# Side-chain choices in a minibinder against bacteriophage Gp15

The target is the bacteriophage Gp15 protein.

Target sequence: MRLNDPLVTEFEFGGKVYAIDLAFDNVLDAFDVLEDESLRDFERVEVCLSLLLEEPNSQELIFPLWNHIYETFIHSDEKHTIEVDRKGNPLPVQKEQQQVIDFDKDADYIFASFQQAYNINLYKEQGKLHWHEFKALLNGLPSDTVMQRIIQIRLWEPSKGDSEETKQTMRELQRAYSLGEEVEE

Starting minibinder sequence: TEEELKRLYREYKRLIRELVYYIRLGGPIAAAAIEDLLGQLADVAARLRAAMRERARLRAEAARQ

Predicted complex (target, then binder):
């Protein structure tokens, strides 16, 4: 992404141009839908497309369209995509996800960090701040913000030079800021 | 018509926003509301697809004249 490129508000897929609303809060609503286990995959994707696309979607193969949107504009290294066969039909999901941020559990930390670092009130930015802008600012949070400190706690691994006191302290912090039932090695 | 398509799309968007509300709420009351909303969404989506196909047919016919 170049600084002189416009923020994405439309794209082409399968010969059709789609207008898309990538305000950060709209993307977060889409994540809430994708994470709801009571919905089937078709239902999740149809709702997400309806949240993000400004016109009714006429594409019959919705999983390739969703995967294109997610991989291109939302997050290339996180797996909210649905694997498909050569005809666009969904395949069973078998992937584990690793997260250092949970937008629900960390909401207060993110909000406070944006206010501290940028003087941005994210509540007032709903419908306005583009997802790309939000992610860039989130990734660029200074080390003295609470969200960045929590990220570093979650990513910490023991090294040979660490004292037992240091290791115990960091493990206690990791438990305090845990995102749930993660698999320990 | 275009007016019918606009009305159906507004209703679909309203149902989507209500569905997201209940997804975030959770619990057994939300589960019942989600199932009811999914039925309504399927119905409106079918009507939307039919209206969009009719609009596409009319536009293609006009372009050939």
């Amino acid at each position: 992404m170049r600084l002189n490129d416009p923020l994405v508000t439309e794209f082409e897929f399968g010969g059709k141009v789609y207008a898309i609303d990538l305000a950060f809060d709209n993307v977060l609503d889409a994540f809430d839908v994708l994470e709801d286990e009571s919905l089937r995959d078709f239902e999740r994707v149809e709702v997400c497309l309806s949240l993000l696309l400004e016109e009714p979607n006429s594409q019959e193969l919705i999983f390739p369209l969703w995967n294109h949107i997610y991989e291109t504009f939302i997050h290339s290294d996180e797996k909210h995509t649905i694997e498909v066969d050569r005809k666009g039909n969904p395949l069973p999901v078998q992937k584990e996800q690793q997260q250092v941020i949970d937008f629900d559990k960390d909401a207060d930390y993110i909000f406070a960090s944006f206010q501290q670092a940028y003087n941005i009130n994210l509540y007032k930015e709903q419908g306005k701040l583009h997802w790309h802008e939000f992610k860039a600012l989130l990734n660029g949070l200074p080390s003295d913000t609470v969200m960045q400190r929590i990220i570093q706690i979650r990513l910490w691994e023991p090294s040979k030079g660490d004292s037992e006191e240091t290791k115990q302290t960091m493990r206690e912090l990791q438990r305090a800021y845990s995102l749930g039932e993660e698999v320990e090695e | 018509t275009e007016e019918e398509l606009k009305r159906l799309y507004r209703e679909y968007k309203r149902l989507i926003r209500e569905l997201v509300y209940y997804i975030r709420l959770g619990g057994p009351i939300a589960a019942a509301a989600i199932e009811d909303l999914l039925g309504q969404l399927a119905d409106v989506a079918a009507r939307l697809r039919a209206a969009m196909r009719e609009r596409a047919r009319l536009r293609a016919e006009a372009a050939r004249q």

Every structure here is modelled, and every verdict on binding comes from a prediction rather than a measurement.

## Helix 2 and the end of helix 1

Step 1. What does L38R, on the binder's helix 2, do to the starting design?

Result: It is predicted to improve binding greatly, and this variant becomes the working design. Leucine rests against target L39 and E43. Arginine keeps the L39 contact and forms a salt bridge with E43. That charge pair probably outweighs both the nearby positive charge of target R40 and the loss of binder R17's bonds to target N26 and D29.

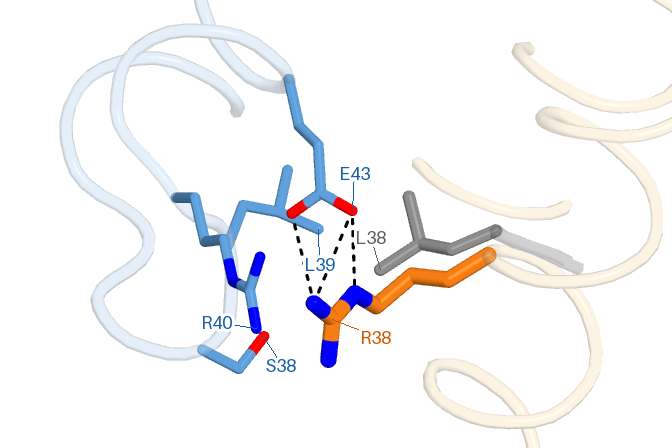
L38R with target S38, L39, R40 and E43, showing the old side chain in gray, the new one in orange and the target residues in blue. Here and below, any dashes link polar atoms that lie close in one sampled model; some don't hold up in repeat predictions, and the text doesn't count them.

Step 2. How does the smaller side chain of I23A fare on binder helix 1?

Result: The variant ranks far worse, so I23 stays. Isoleucine lies against target D32, V33 and D36, whereas the alanine variant has no reliable placement on the target. A lone methyl group is probably too small to cover this patch.

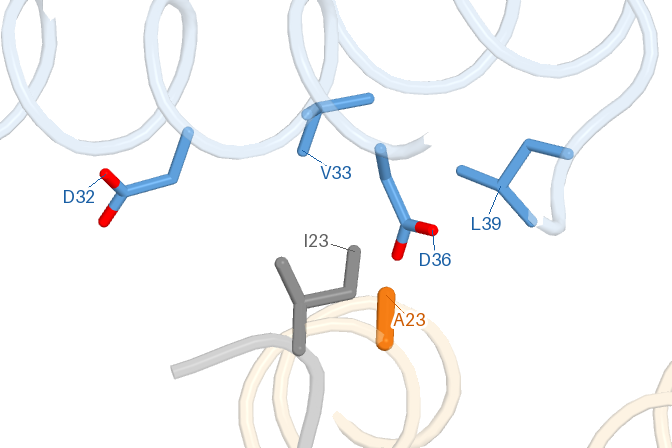
I23A beside target D32, V33, D36 and L39.

## Around target S50 and the following loop

Step 3. What if Y12F removes a hydroxyl group from binder helix 1?

Result: The mutation is predicted to impair binding and is not kept. Tyrosine touches target S50, and phenylalanine touches both S50 and E46. The hydroxyl may suit these polar surroundings, but the contacts do not explain the decline.

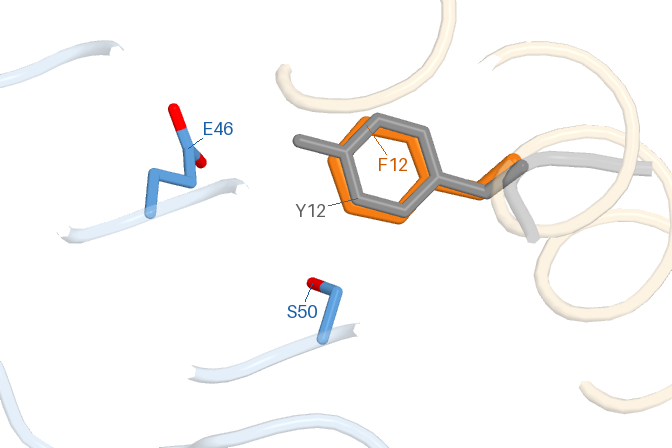
Y12F near target E46 and S50.

Step 4. How does L48Y, an aromatic ring on binder helix 2, compare?

Result: It ranks far worse, and leucine remains. L48 only grazes target P56, while tyrosine settles against it. Meanwhile binder M52 loses P56, and binder Y9 and Y12 each lose an interaction with target S50. Although contacts also appear elsewhere, the ring may gain its place at the expense of more useful ones.

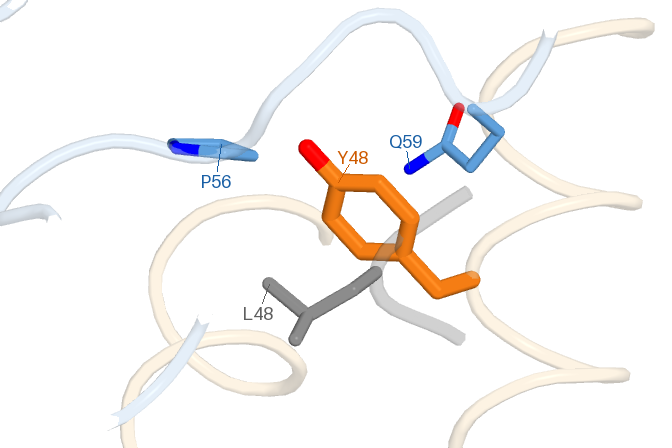
L48Y with target P56 and Q59.

Step 5. What happens when Y9R puts a positive charge early in binder helix 1?

Result: Predicted binding is greatly impaired, so Y9 is retained. Tyrosine hydrogen-bonds to the target backbone at S50, L53 and E55, and lies against S50, E54, E55 and P56. With arginine, no dependable complex emerges. The two target glutamates might seem to invite a positive charge, but this loop appears to prefer a ring tipped with a hydroxyl.

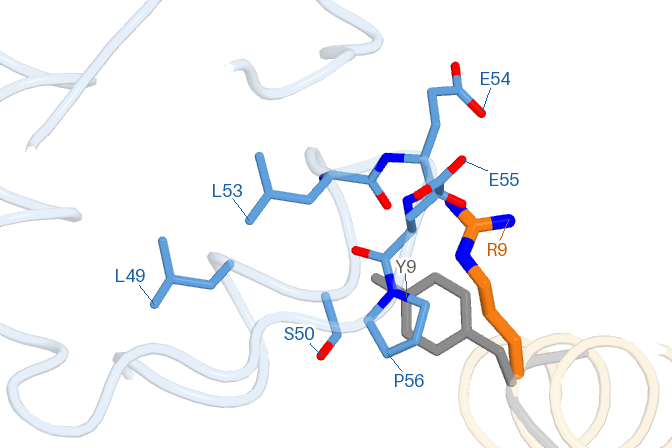
Y9R laid onto the earlier design's pose, with target S50, L53, E54, E55 and P56.

## The target surface from D32 to E43

Step 6. What follows from R38Y, which trades charge for a ring on binder helix 2?

Result: The design ranks far worse, and R38 stays. Arginine contacts target L39 and pairs with E43, while the tyrosine variant cannot be positioned with confidence. Losing the salt bridge is a plausible cause.

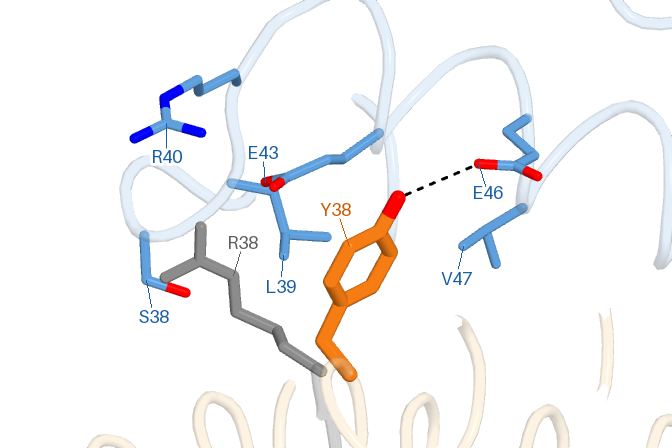
R38Y among target S38, L39, R40, E43, E46 and V47.

Step 7. How does binder position 23 respond to the larger side chain of I23Y?

Result: This mutation is predicted to impair binding severely and is dropped. Isoleucine fits against target D32, V33 and D36, but tyrosine leaves the binding arrangement uncertain. Taken with alanine, this suggests a site suited to a medium-sized hydrophobic group.

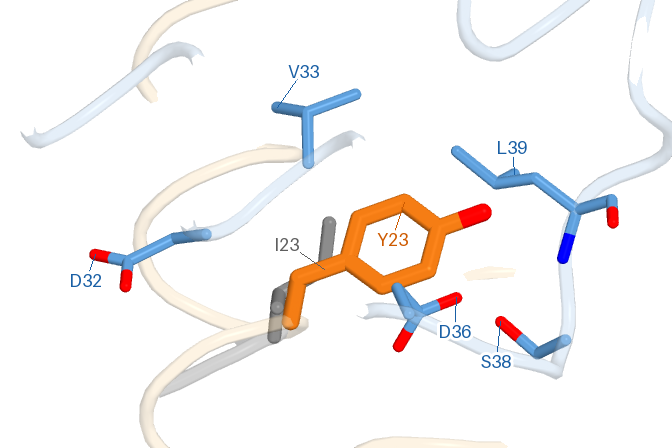
I23Y overlaid on the earlier design's pose, near target D32, V33 and D36.

## Along binder helix 1

Step 8. What does the neutral, polar side chain of Y9Q do?

Result: It ranks worse than the working design, which keeps Y9. Glutamine only brushes target E55, giving up tyrosine's backbone hydrogen bonds and its packing along the loop. Glutamine can form hydrogen bonds too, but it probably lacks the reach and flat surface needed here.

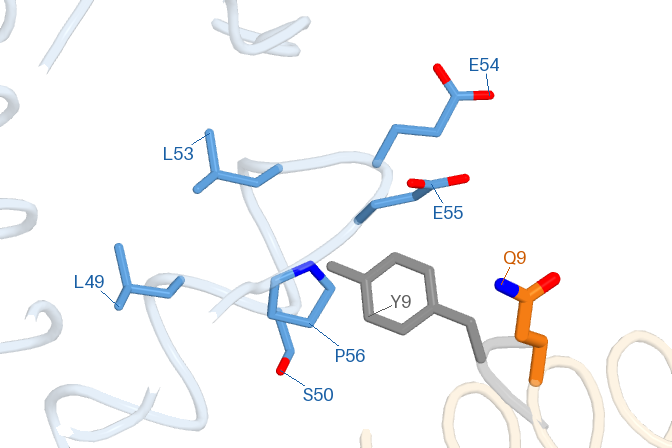
Y9Q with target S50, L53, E54, E55 and P56.

Step 9. What is the effect of adding bulk with V20W?

Result: A large impairment of binding is predicted, so V20 remains. Valine sits against target D29, and the tryptophan variant yields no trustworthy docking. There may be too little room between the binder and target helices for a double ring.

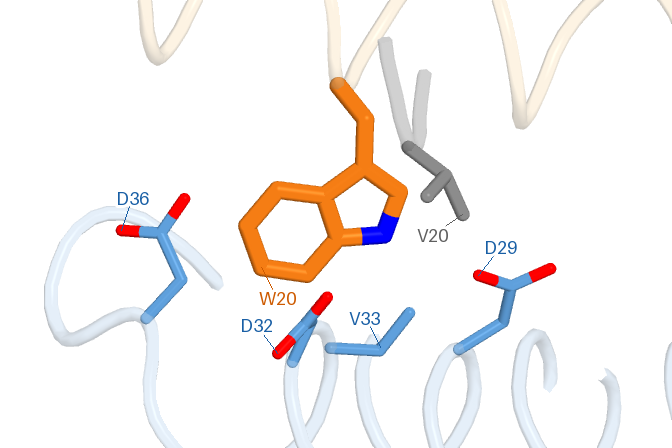
V20W facing target D29, D32, V33 and D36.

Step 10. What comes of L5V, near the binder's N terminus?

Result: The variant ranks better, and V5 joins R38 in the working design. Leucine has no consistent contact with the target, and valine makes only a glancing one with target P56. So small a difference does not account for the gain.

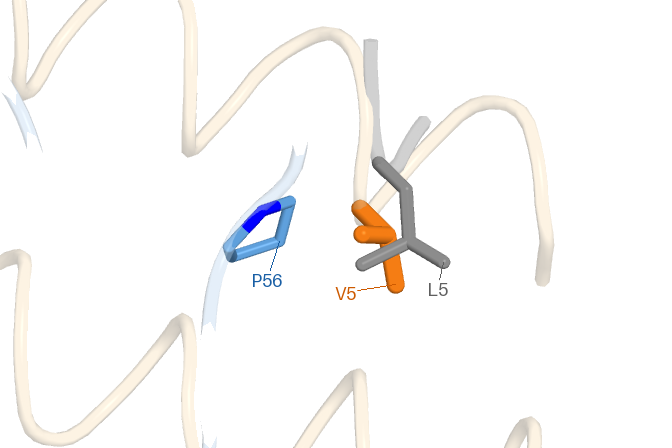
L5V near target P56.

## Opposite target E43

Step 11. How does R38M, flexible but uncharged, perform on binder helix 2?

Result: It ranks far worse, leaving R38 in place. Methionine still touches target L39 and E43 but cannot form the salt bridge. Leucine, tyrosine and methionine all trail arginine by a wide margin, which points to positive charge as the useful feature.

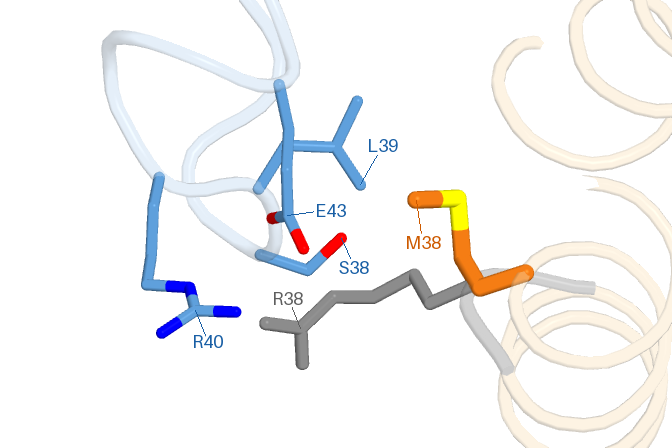
R38M beside target S38, L39, R40 and E43.

## The middle of binder helix 1

Step 12. What happens when I16S replaces a hydrophobic side chain with a small polar one?

Result: The mutation is predicted to improve binding and is carried forward. Isoleucine's packing against target V47 and L51 gives way to a hydrogen bond from serine to target S50. Binder Y12 now reaches target V47, and binder K13 gains packing and a backbone hydrogen bond at target S50, though binder Y9 loses its bond there. A small side chain may let its neighbours settle closer.

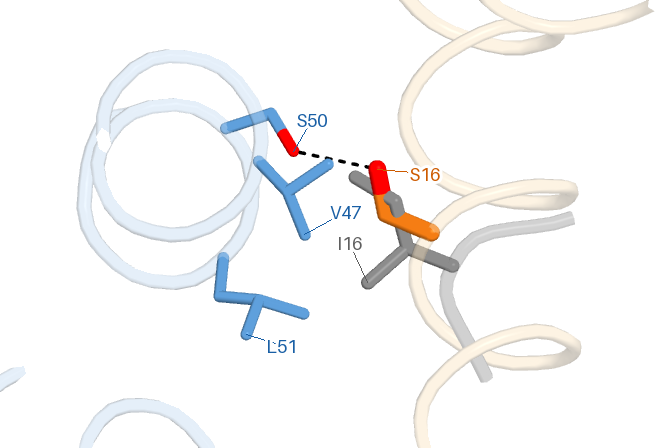
I16S with target V47, S50 and L51.

Step 13. What about a longer, acidic side chain at the same position, S16E?

Result: This ranks far worse, so serine stays. Glutamate keeps the hydrogen bond to target S50, adds one to the L51 backbone and presses against both residues. However, binder Y12 loses target E46, binder K13 loses its packing against target S50, and binder R38 loses a backbone bond to target S38. Extra bulk, or negative charge facing an acidic target, may cost more than the new contacts return.

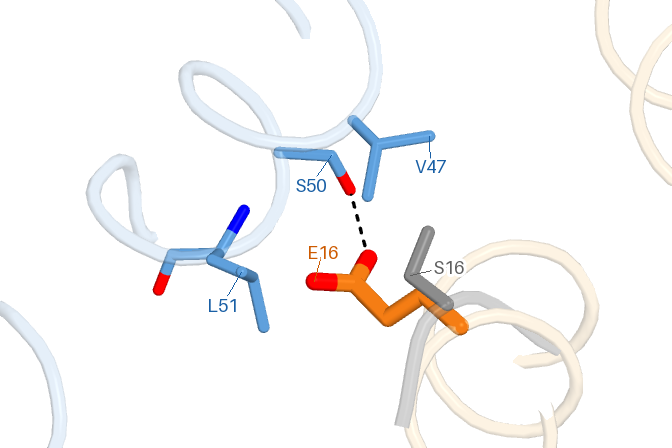
S16E next to target V47, S50 and L51.

Step 14. How does K13Y, one turn earlier on the helix, compare?

Result: Predicted binding is about unchanged, and the working design keeps K13. Lysine touches target S50 and hydrogen-bonds to the backbone of S50 and L53. Tyrosine instead leans on target L51, while binder Y9 gains packing against target L53. The two sets of interactions seem roughly equivalent.

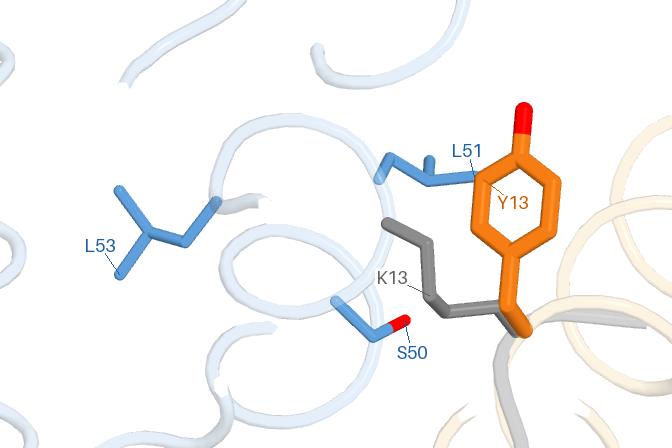
K13Y with target S50, L51 and L53.

Step 15. What does V20R do across from the acidic target residue D29?

Result: It is predicted to impair binding greatly and is set aside. Valine fits against target D29 and L51, while the arginine variant has no convincing bound arrangement. As with tryptophan, size is the likely obstacle, even with an opposite charge close by.

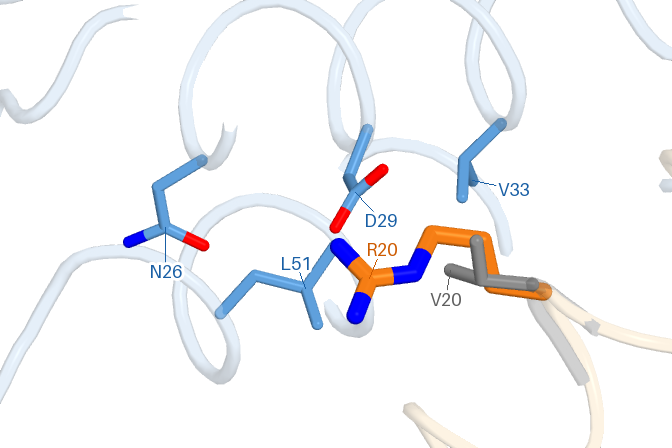
V20R placed on the earlier design's pose, with target N26, D29, V33 and L51.

Step 16. How does S16L, which makes binder position 16 hydrophobic again, fare?

Result: The variant ranks far worse, and S16 is retained. Leucine contacts target V47, S50 and L51 but lacks serine's hydrogen bond. Binder Y9 loses its packing against target S50 and its backbone bond to E55, and binder Y12 loses target V47. New salt bridges elsewhere apparently do not compensate. Serine outranks isoleucine, glutamate and leucine, suggesting that bulk here disturbs neighbouring contacts.

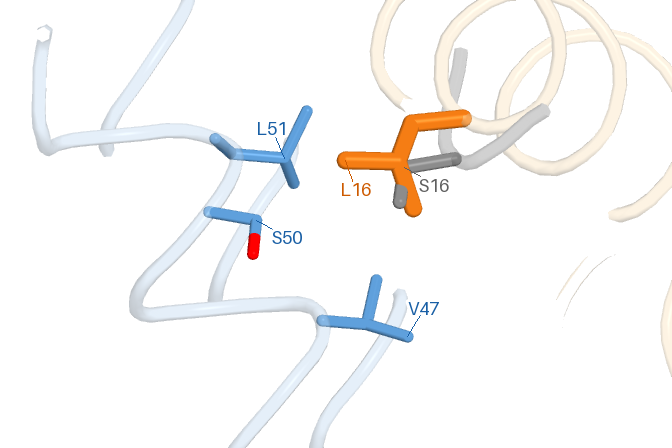
S16L beside target V47, S50 and L51.

## The whole interface

The best design overall carries L5V, I16S and L38R. It ranks far better than the start, and its interface is predicted with confidence.

Final sequence: TEEEVKRLYREYKRLSRELVYYIRLGGPIAAAAIEDLRGQLADVAARLRAAMRERARLRAEAARQ

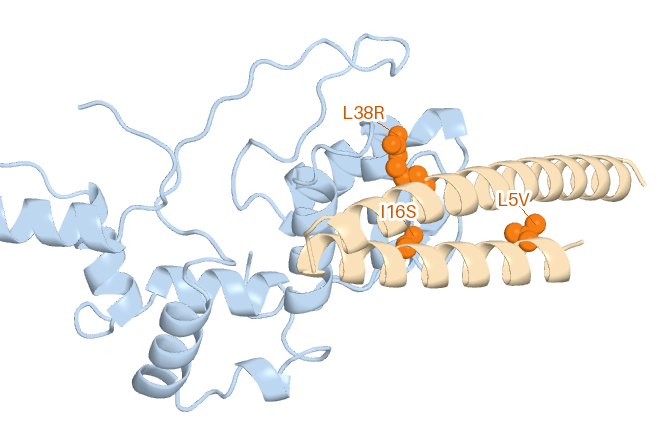
The final complex, with the target in pale blue, the binder in pale orange and the side chains changed by L5V, I16S and L38R as orange spheres.

What does Gp15 want from a binder?

On binder helix 1, the predictions favor tyrosine at position 9 to bond with the backbone of the target's L53 to P56 loop, and tyrosine over phenylalanine at 12. They prefer a small hydrogen-bonding serine at 16, opposite target S50, and compact hydrophobic side chains farther along: valine at 20 and isoleucine at 23. Position 13 accepts lysine or tyrosine, and valine outranks leucine at 5 for unclear reasons.

On helix 2, they favor arginine at 38 to pair with target E43. Other modelled salt bridges join binder R17 to target D29, binder R24 to target D32 and D104, and binder R49 to target E46, though no step tests those positions.

The predictions argue against uncharged residues at binder position 38, large ones at 16 or 20, alanine or tyrosine at 23, arginine or glutamine at 9, and tyrosine at 48. On this acidic surface, positive charge appears to help only where the side chain also fits.